Engineer: The target is the STAS/SEC14 domain-containing protein, or possibly one domain of it. The binder is a nanobody.
Target sequence: MIALIEGLPPGTLGFRAHGQVTAEDYENIVVPDVEAAFALNRKLRLLYVTADDFTGFDPGAMWDDAKLSLRHFSGWDRVALVTDVVWLRGTAMAFSFAIPAQFRLFHGADIEEATRWITAP
Starting nanobody sequence: QVQLQESGGGLVQAGGSLRLSCAASGRTSNLYTMGWFRQAPGKEREFVAAVLWSSGITYYADSVKGRFTISRDNAKNTVFLQMNSLKPEDTAVYYCAGPVVIPRRGSLELRSYWGKGTQVTVSS

The two are predicted to dock like this:
């Protein structure tokens, strides 16, 4: 399940992942929101946060996330991933080259610093 | 610092094969994945294939699946791309890439290193 993070400036998107994230979550929530934002902005910033009840991605959701990132390979300015989930942190370190943005990985306790960094000029 | 050096590009006829190599040198302990991207003239750089360094698990773009094979030699810090059944649309500069992790206060910076690229030209 994916929820939008409200209150971010134009060109900055935020998503909070709850429970199991499905391919439908990406197709119905993430992809439309990202594509609409790229229609208005040449570059986007992304804040992605896992909630305490986050359990994982189904395989379809992981591939949909990768395809969306690669479709807009040069369109990312900053990406902040906020998570304490060990395997997700490892996945991010392994696949960060697919995103030529400034990419930072934060623990959950550092969400305020992540938000400051993603919104800073 | 990590340096990536591609080799094995060239001119080949359609239906032919090429094998690209990418050697990693320098501080390679933080390389978790290596992969290939390509860029044709006038197009965006696109993903081709990747391999997880420790597990050997591979990922492929749909356009190359079944024709290209990525592999690794951990002892030599080298990744290979075997390209079979080449088509004129595979003509591009092929880039090797890998992620690197840099500690920061309160975060980790995830950065990519890229090779200079090697030209692959497939004639019809």
């Amino acid at each position: 399940m994916i929820a939008l993070i409200e209150g971010l400036p134009p060109g900055t998107l935020g998503f909070r992942a709850h429970g199991q994230v499905t391919a439908e979550d990406y197709e119905n929530i993430v992809v439309p929101d990202v594509e609409a934002a790229f229609a208005l902005n040449r570059k986007l910033r992304l804040l992605y946060v896992t909630a305490d009840d986050f359990t994982g991605f189904d395989p379809g959701a992981m591939w949909d996330d990768a395809k969306l990132s690669l479709r807009h390979f040069s369109g990312w300015d900053r990406v902040a991933l906020v998570t304490d989930v060990v395997w997700l942190r490892g996945t991010a370190m392994a696949f960060s080259f697919a995103i030529p943005a400034q990419f930072r990985l934060f623990h959950g306790a550092d969400i305020e610093e992540a938000t400051r960094w993603i919104t800073a000029p | 610092q990590v340096q990536l050096q591609e080799s094995g590009g060239g001119l080949v006829q359609a239906g032919g094969s090429l094998r690209l190599s990418c050697a990693a040198s320098g501080r390679t302990s933080n390389l978790y994945t290596m992969g290939w991207f390509r860029q044709a003239p006038g197009k965006e750089r696109e993903f081709v294939a990747a391999v997880l360094w420790s597990s050997g698990i591979t990922y492929y773009a749909d356009s190359v699946k079944g024709r290209f094979t990525i592999s690794r030699d951990n002892a030599k810090n080298t990744v290979f791309l075997q390209m079979n059944s080449l088509k004129p649309e595979d003509t591009a500069v092929y880039y090797c890439a890998g992620p690197v992790v840099i500690p920061r206060r309160g975060s980790l910076e995830l950065r990519s290193y890229w090779g200079k690229g090697t030209q692959v030209t497939v004639s019809s």
Every structure and binding effect discussed here is a model prediction, not an experimental finding. The first variant is L110M, in CDR3. What does L110 do in the parent sequence, and what follows from the substitution?

Analyst: L110 packs against the target's A92, M93, S96 and F103, and its backbone hydrogen-bonds with the backbone of F103. With methionine there, the modelled interface deteriorates sharply, so the parent sequence stays. The model finds no reliable placement for M110, so its new contacts can't be read. Methionine is also apolar and of similar size, so the contacts alone don't explain so large a drop.

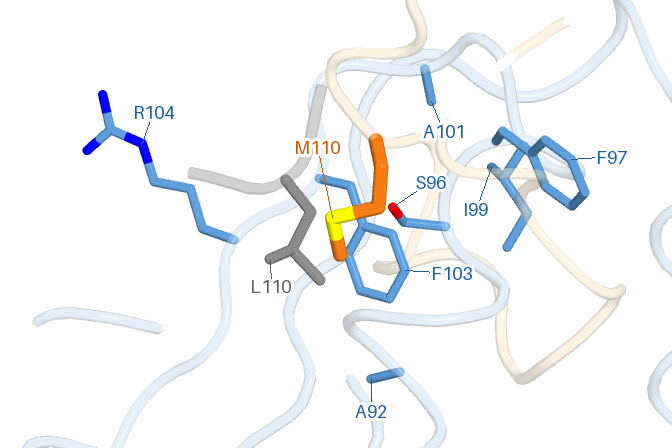
L110M in close-up, laid onto the earlier design's pose, with the old side chain gray, the new one orange and the target's residues, including A92, S96, F103 and R104, in blue. Only one of the repeated predictions is pictured each time, with dashes for its possible hydrogen bonds; the text counts only contacts that most of the models share.

Engineer: Next is G106R, also in CDR3. Glycine has no side chain, and arginine is long and positively charged. What lies near G106?

Analyst: The target's F106, D110 and E113 are nearby, but G106 makes only marginal contact with them. By the model, the variant is much less likely to bind than the parent sequence, which is kept. R106 has no dependable predicted position. Two acidic neighbours would seem to suit a positive charge, so the contacts leave this result unexplained.

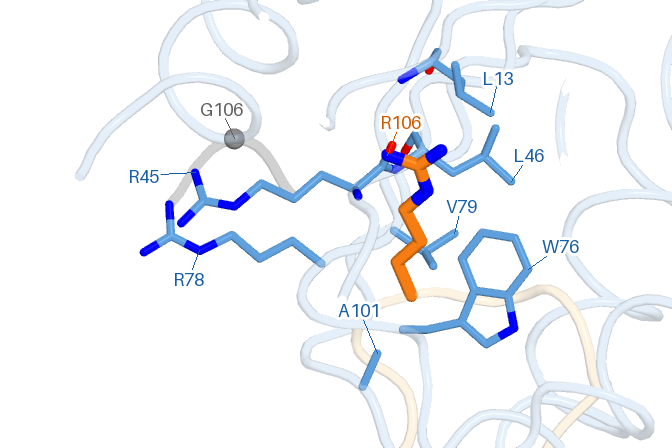
G106R in close-up, laid onto the earlier design's pose, with the target's L13, R45, L46, W76 and R78 among the residues drawn.

Engineer: Back to L110, this time with a bulky aromatic ring: L110F. The parent sequence is unchanged, so leucine still sits among A92, M93, S96 and F103 of the target. How does phenylalanine fare?

Analyst: The modelled interface deteriorates, plainly though less severely than with methionine, and L110 remains. The prediction gives no trustworthy contacts for F110. Phenylalanine keeps the apolar character but is larger, so the extra bulk may be hard to accommodate at this spot.

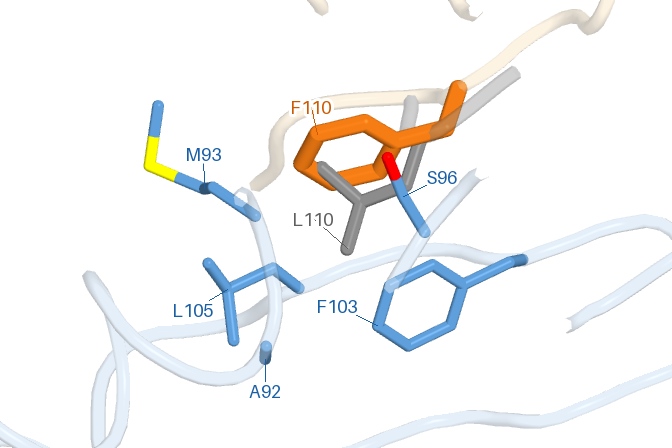
L110F in close-up, with the target's A92, M93, S96, F103 and L105 drawn.

Engineer: The next variant is R105S, which swaps a long, charged CDR3 side chain for a small, neutral one. Does R105 touch the target at all?

Analyst: Only lightly, at the target's E113. Even so, the variant is much less likely to bind, by the model, and arginine is retained. Where S105 would settle is too uncertain to describe. One possible reason is the loss of a positive charge near the acidic E113, though so slight a contact is thin support for so large an effect.

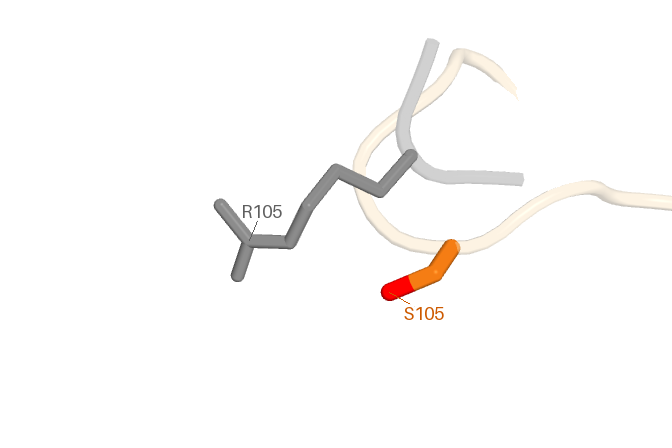
R105S in close-up, where no target residue is close enough to be drawn.

Engineer: S54R moves to CDR2 and does the reverse, replacing a small polar residue with a large positive one. What is S54 doing?

Analyst: It has no steady contact with the target. The substitution still makes the modelled interface worse, by a clear margin, and the parent sequence carries on with S54. R54 gets no confident placement either. With no contact before and none readable after, the structures offer no explanation.

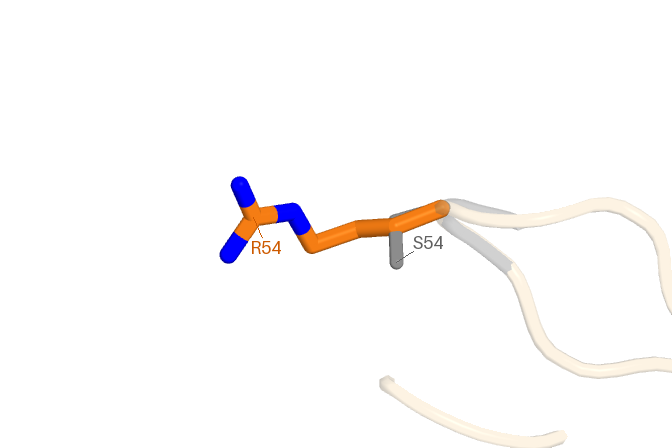
S54R in close-up, laid onto the earlier design's pose, with no target residue close enough to be drawn.

Engineer: L108S returns to CDR3. L108 packs on the target's L105 and shares a backbone-to-backbone hydrogen bond with it. What happens when the side chain becomes small and polar?

Analyst: A large predicted loss: the modelled interface deteriorates markedly, and L108 stays in the parent sequence. The model doesn't commit to a pose for S108, so whether the backbone hydrogen bond survives is unknown. Serine can't match leucine's apolar packing on L105, which is the likeliest cost.

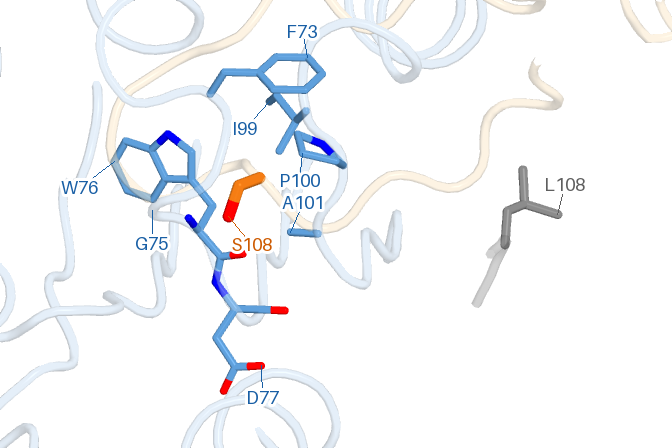
L108S in close-up, laid onto the earlier design's pose, with the target's F73, W76, D77, I99 and P100 among the residues drawn.

Engineer: At L110 again, L110V keeps a branched, apolar side chain but shortens it. Its surroundings are still A92, M93, S96 and F103 of the target. Is that enough?

Analyst: Not according to the prediction. The variant is less likely to bind than the parent sequence, and leucine is kept. V110's contacts are not resolved with any confidence. Valine is smaller, so it may fill the space beside those target residues less completely.

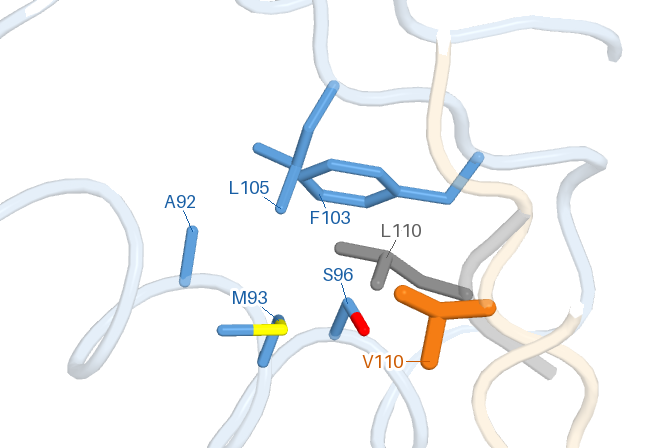
L110V in close-up, with the target's A92, M93, S96, F103 and L105 drawn.

Engineer: L110T is close to valine in size but adds a hydroxyl group. How does it compare, from the same parent sequence?

Analyst: The modelled interface deteriorates severely, a bigger fall than with valine, so L110 again stands. T110 has no clear predicted position. Since valine and threonine are similar in size, the added polarity probably accounts for some of the extra loss, in surroundings that are largely apolar.

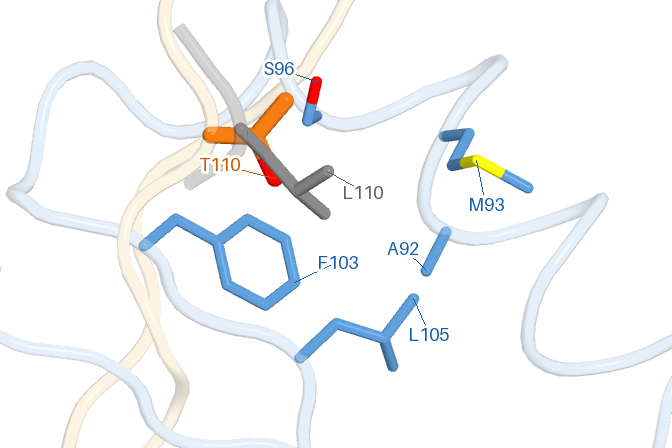
L110T in close-up, laid onto the earlier design's pose, with the target's A92, M93, S96, F103 and L105 drawn.

Engineer: L52R puts a positive charge in CDR2, where L52 packs on the target's F95. What does the model make of it?

Analyst: It rates the variant much less likely to bind, and the parent sequence keeps L52. No firm contacts can be assigned to R52. An apolar leucine suits an aromatic neighbour such as F95, and a charged side chain probably suits it less well.

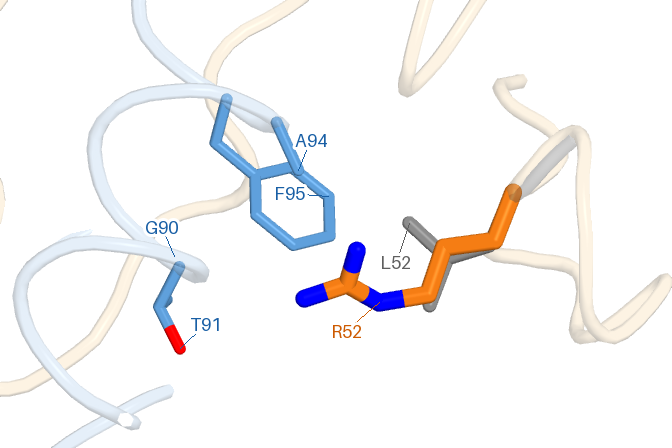
L52R in close-up, laid onto the earlier design's pose, with the target's G90, T91, A94 and F95 drawn.

Engineer: A97F enlarges a small CDR3 residue into an aromatic one. The binder's A97 packs on a target residue with the same number, F97. What is the outcome?

Analyst: The modelled interface improves, and A97F is carried forward into a new parent sequence. The binder's F97 still packs on the target's F97, now with a much larger apolar surface, which is the probable source of the gain. Elsewhere, the binder's F47 picks up the target's W63 and F97, and L110 reaches L105. In exchange, L52 loses F95, and P99 loses A94 and F97.

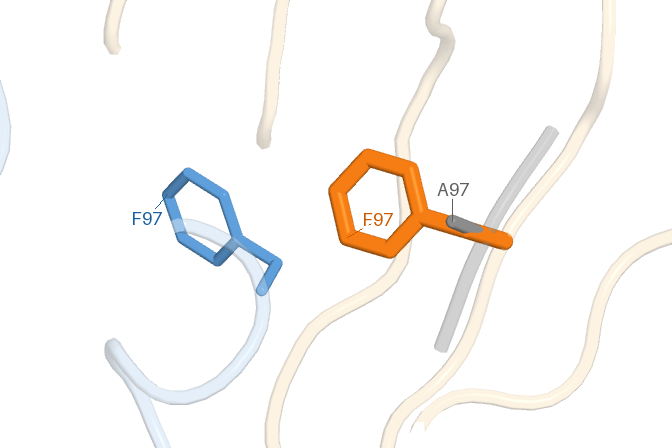
A97F in close-up, with the target's F97 drawn.

Engineer: With F97 now in the binder, L110I tests leucine's isomer. L110 currently packs on the target's A92, M93, S96, F103 and L105, and keeps its backbone hydrogen bond with F103. Does the change of shape matter?

Analyst: By the model it does: the variant is less likely to bind than the new parent sequence, and L110 is kept. I110 holds the backbone hydrogen bond and every packing contact except A92. T33 loses its hydrogen bond to the backbone of A94, while R45, Y59 and P99 each gain a packing contact. Size and polarity are essentially unchanged, so the different branching may be what fits less well.

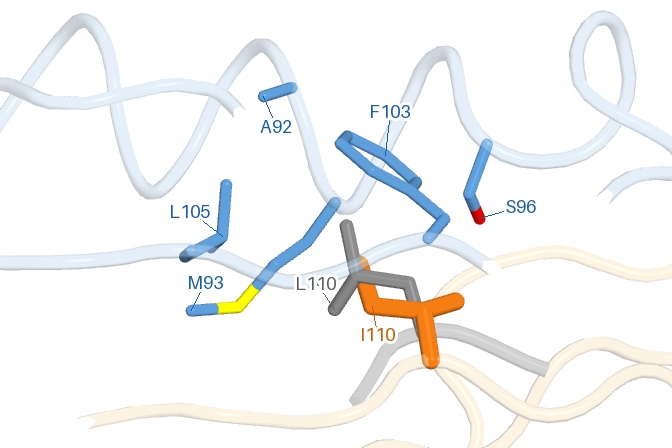
L110I in close-up, with the target's A92, M93, S96, F103 and L105 drawn.

Engineer: P99V, in CDR3, replaces a rigid proline with valine. In the current parent sequence, P99 only grazes the target's M93 and S96. What changes?

Analyst: The modelled interface deteriorates, so P99 remains. V99 does pack on the target's F97, but T33 loses its hydrogen bond to the backbone of A94, and F37 loses its packing on L70 and F73. The local gain probably doesn't make up for those losses.

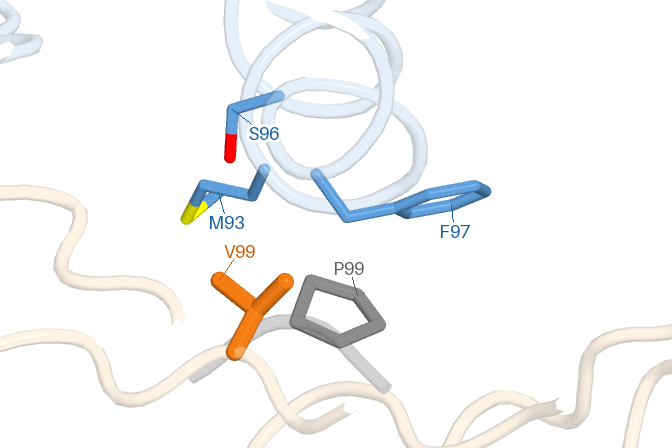
P99V in close-up, with the target's M93, S96 and F97 drawn.

Engineer: G106R comes up again, now in the parent sequence that carries A97F. G106 lies close to the target's L105, F106, D110 and E113 without really engaging them. Is the result the same?

Analyst: No, this time the modelled interface improves, and G106R joins A97F in the parent sequence. R106 packs on D110 and E113 and forms a salt bridge with D110. The binder's E109 also gains a salt bridge with the target's R104. Opposite charges attract, which likely explains the gain. Why the same substitution fails without F97 is not clear from the contacts.

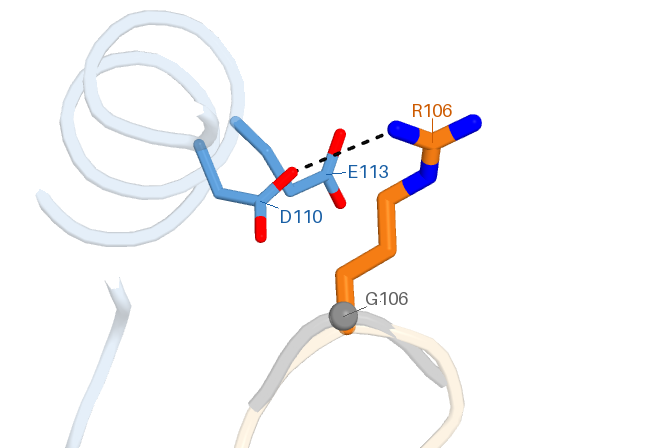
G106R in close-up, with the target's D110 and E113 drawn.

Engineer: V101L lengthens an apolar CDR3 side chain that packs on the target's M93. Does the larger residue help?

Analyst: The variant is less likely to bind, by the model, and V101 is retained. L101 still packs on M93, and L52, Y59 and P99 each gain a contact. However, T33 loses its hydrogen bond to the backbone of A94, F37 loses the target's F97, and L110 loses A92. The longer side chain may disturb its neighbours without adding a contact of its own.

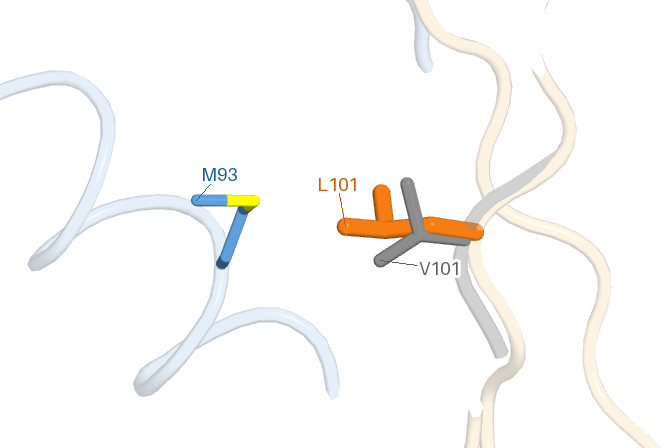
V101L in close-up, with the target's M93 drawn.

Engineer: F97I revisits the substituted position, replacing the binder's aromatic F97 with a smaller, branched apolar residue. What becomes of its packing on the target's F97?

Analyst: The contact persists, yet the modelled interface deteriorates, so the binder keeps F97. The salt bridge between E109 and the target's R104 also disappears. Isoleucine is apolar but not aromatic, which suggests that an aromatic ring is the better partner for the target's F97.

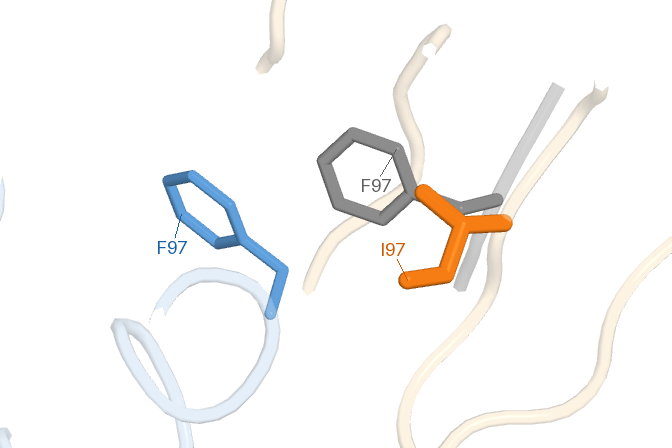
F97I in close-up, with the target's F97 drawn.

Engineer: L108D places a negative charge where L108 packs on the target's L105 and shares a backbone hydrogen bond with it. How does that turn out?

Analyst: It is less likely to bind than the parent sequence, by the model, and L108 stays. D108 keeps the backbone hydrogen bond and forms a salt bridge with the target's R89, but it no longer packs on L105. E109 also loses both its packing on R104 and its salt bridge there. One new charge pair probably doesn't repay those losses.

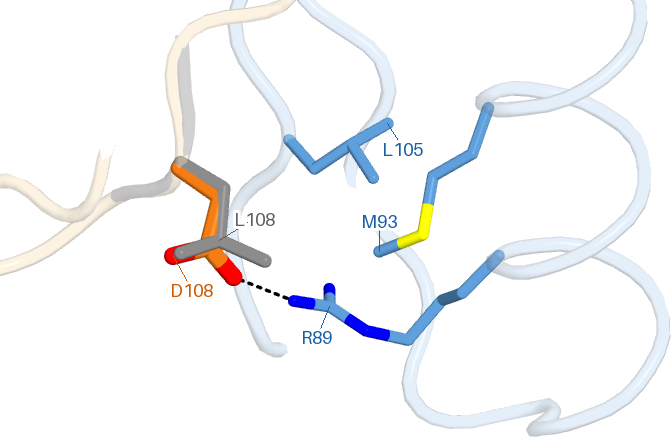
L108D in close-up, with the target's R89, M93 and L105 drawn.

Engineer: Which sequence is the overall best, then?

Analyst: It is the parent sequence with A97F/G106R. By the model it is far more likely to bind than the starting sequence, and its predicted interface is moderately confident.
Final nanobody sequence: QVQLQESGGGLVQAGGSLRLSCAASGRTSNLYTMGWFRQAPGKEREFVAAVLWSSGITYYADSVKGRFTISRDNAKNTVFLQMNSLKPEDTAVYYCFGPVVIPRRRSLELRSYWGKGTQVTVSS

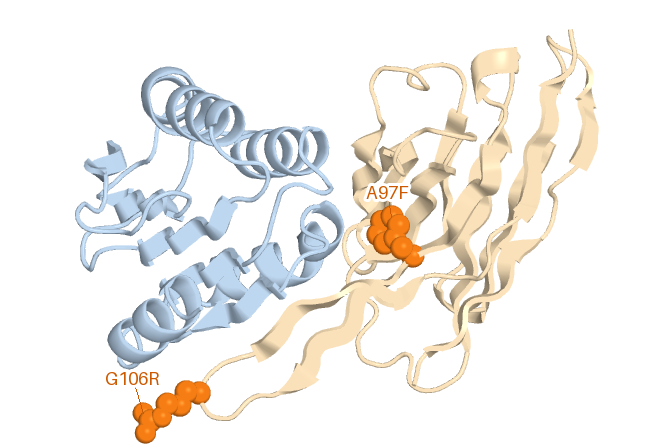
The whole final complex, with the target in pale blue, the binder in pale orange and the side chains that differ from the start shown as orange spheres.

Engineer: What does this target want from a binder?

Analyst: The predictions favor a mostly apolar CDR3 surface with charges placed at its edge. At position 110, leucine is preferred over all five alternatives tried, whether larger, smaller, polar or simply branched differently. Position 108 also favors leucine, against the target's L105; serine and aspartate both score worse there. Position 97 favors an aromatic side chain facing the target's F97, ahead of alanine and isoleucine. V101 and P99 are best left alone, on the evidence of one substitution each.

At position 106, arginine suits the acidic D110 and E113, but only in the background that already has F97, so that advice is conditional. R105 also seems worth keeping, though its contact is too slight to say why. In CDR2, the predictions disfavor arginine at both 52 and 54, and only at 52 does an apolar contact suggest a reason. T33, F37 and F47 make contacts in the final model, but no substitution tests them directly.

The main things to avoid are polar or charged residues in the apolar centre, and the assumption that a similar side chain, or a new contact, guarantees a better predicted interface.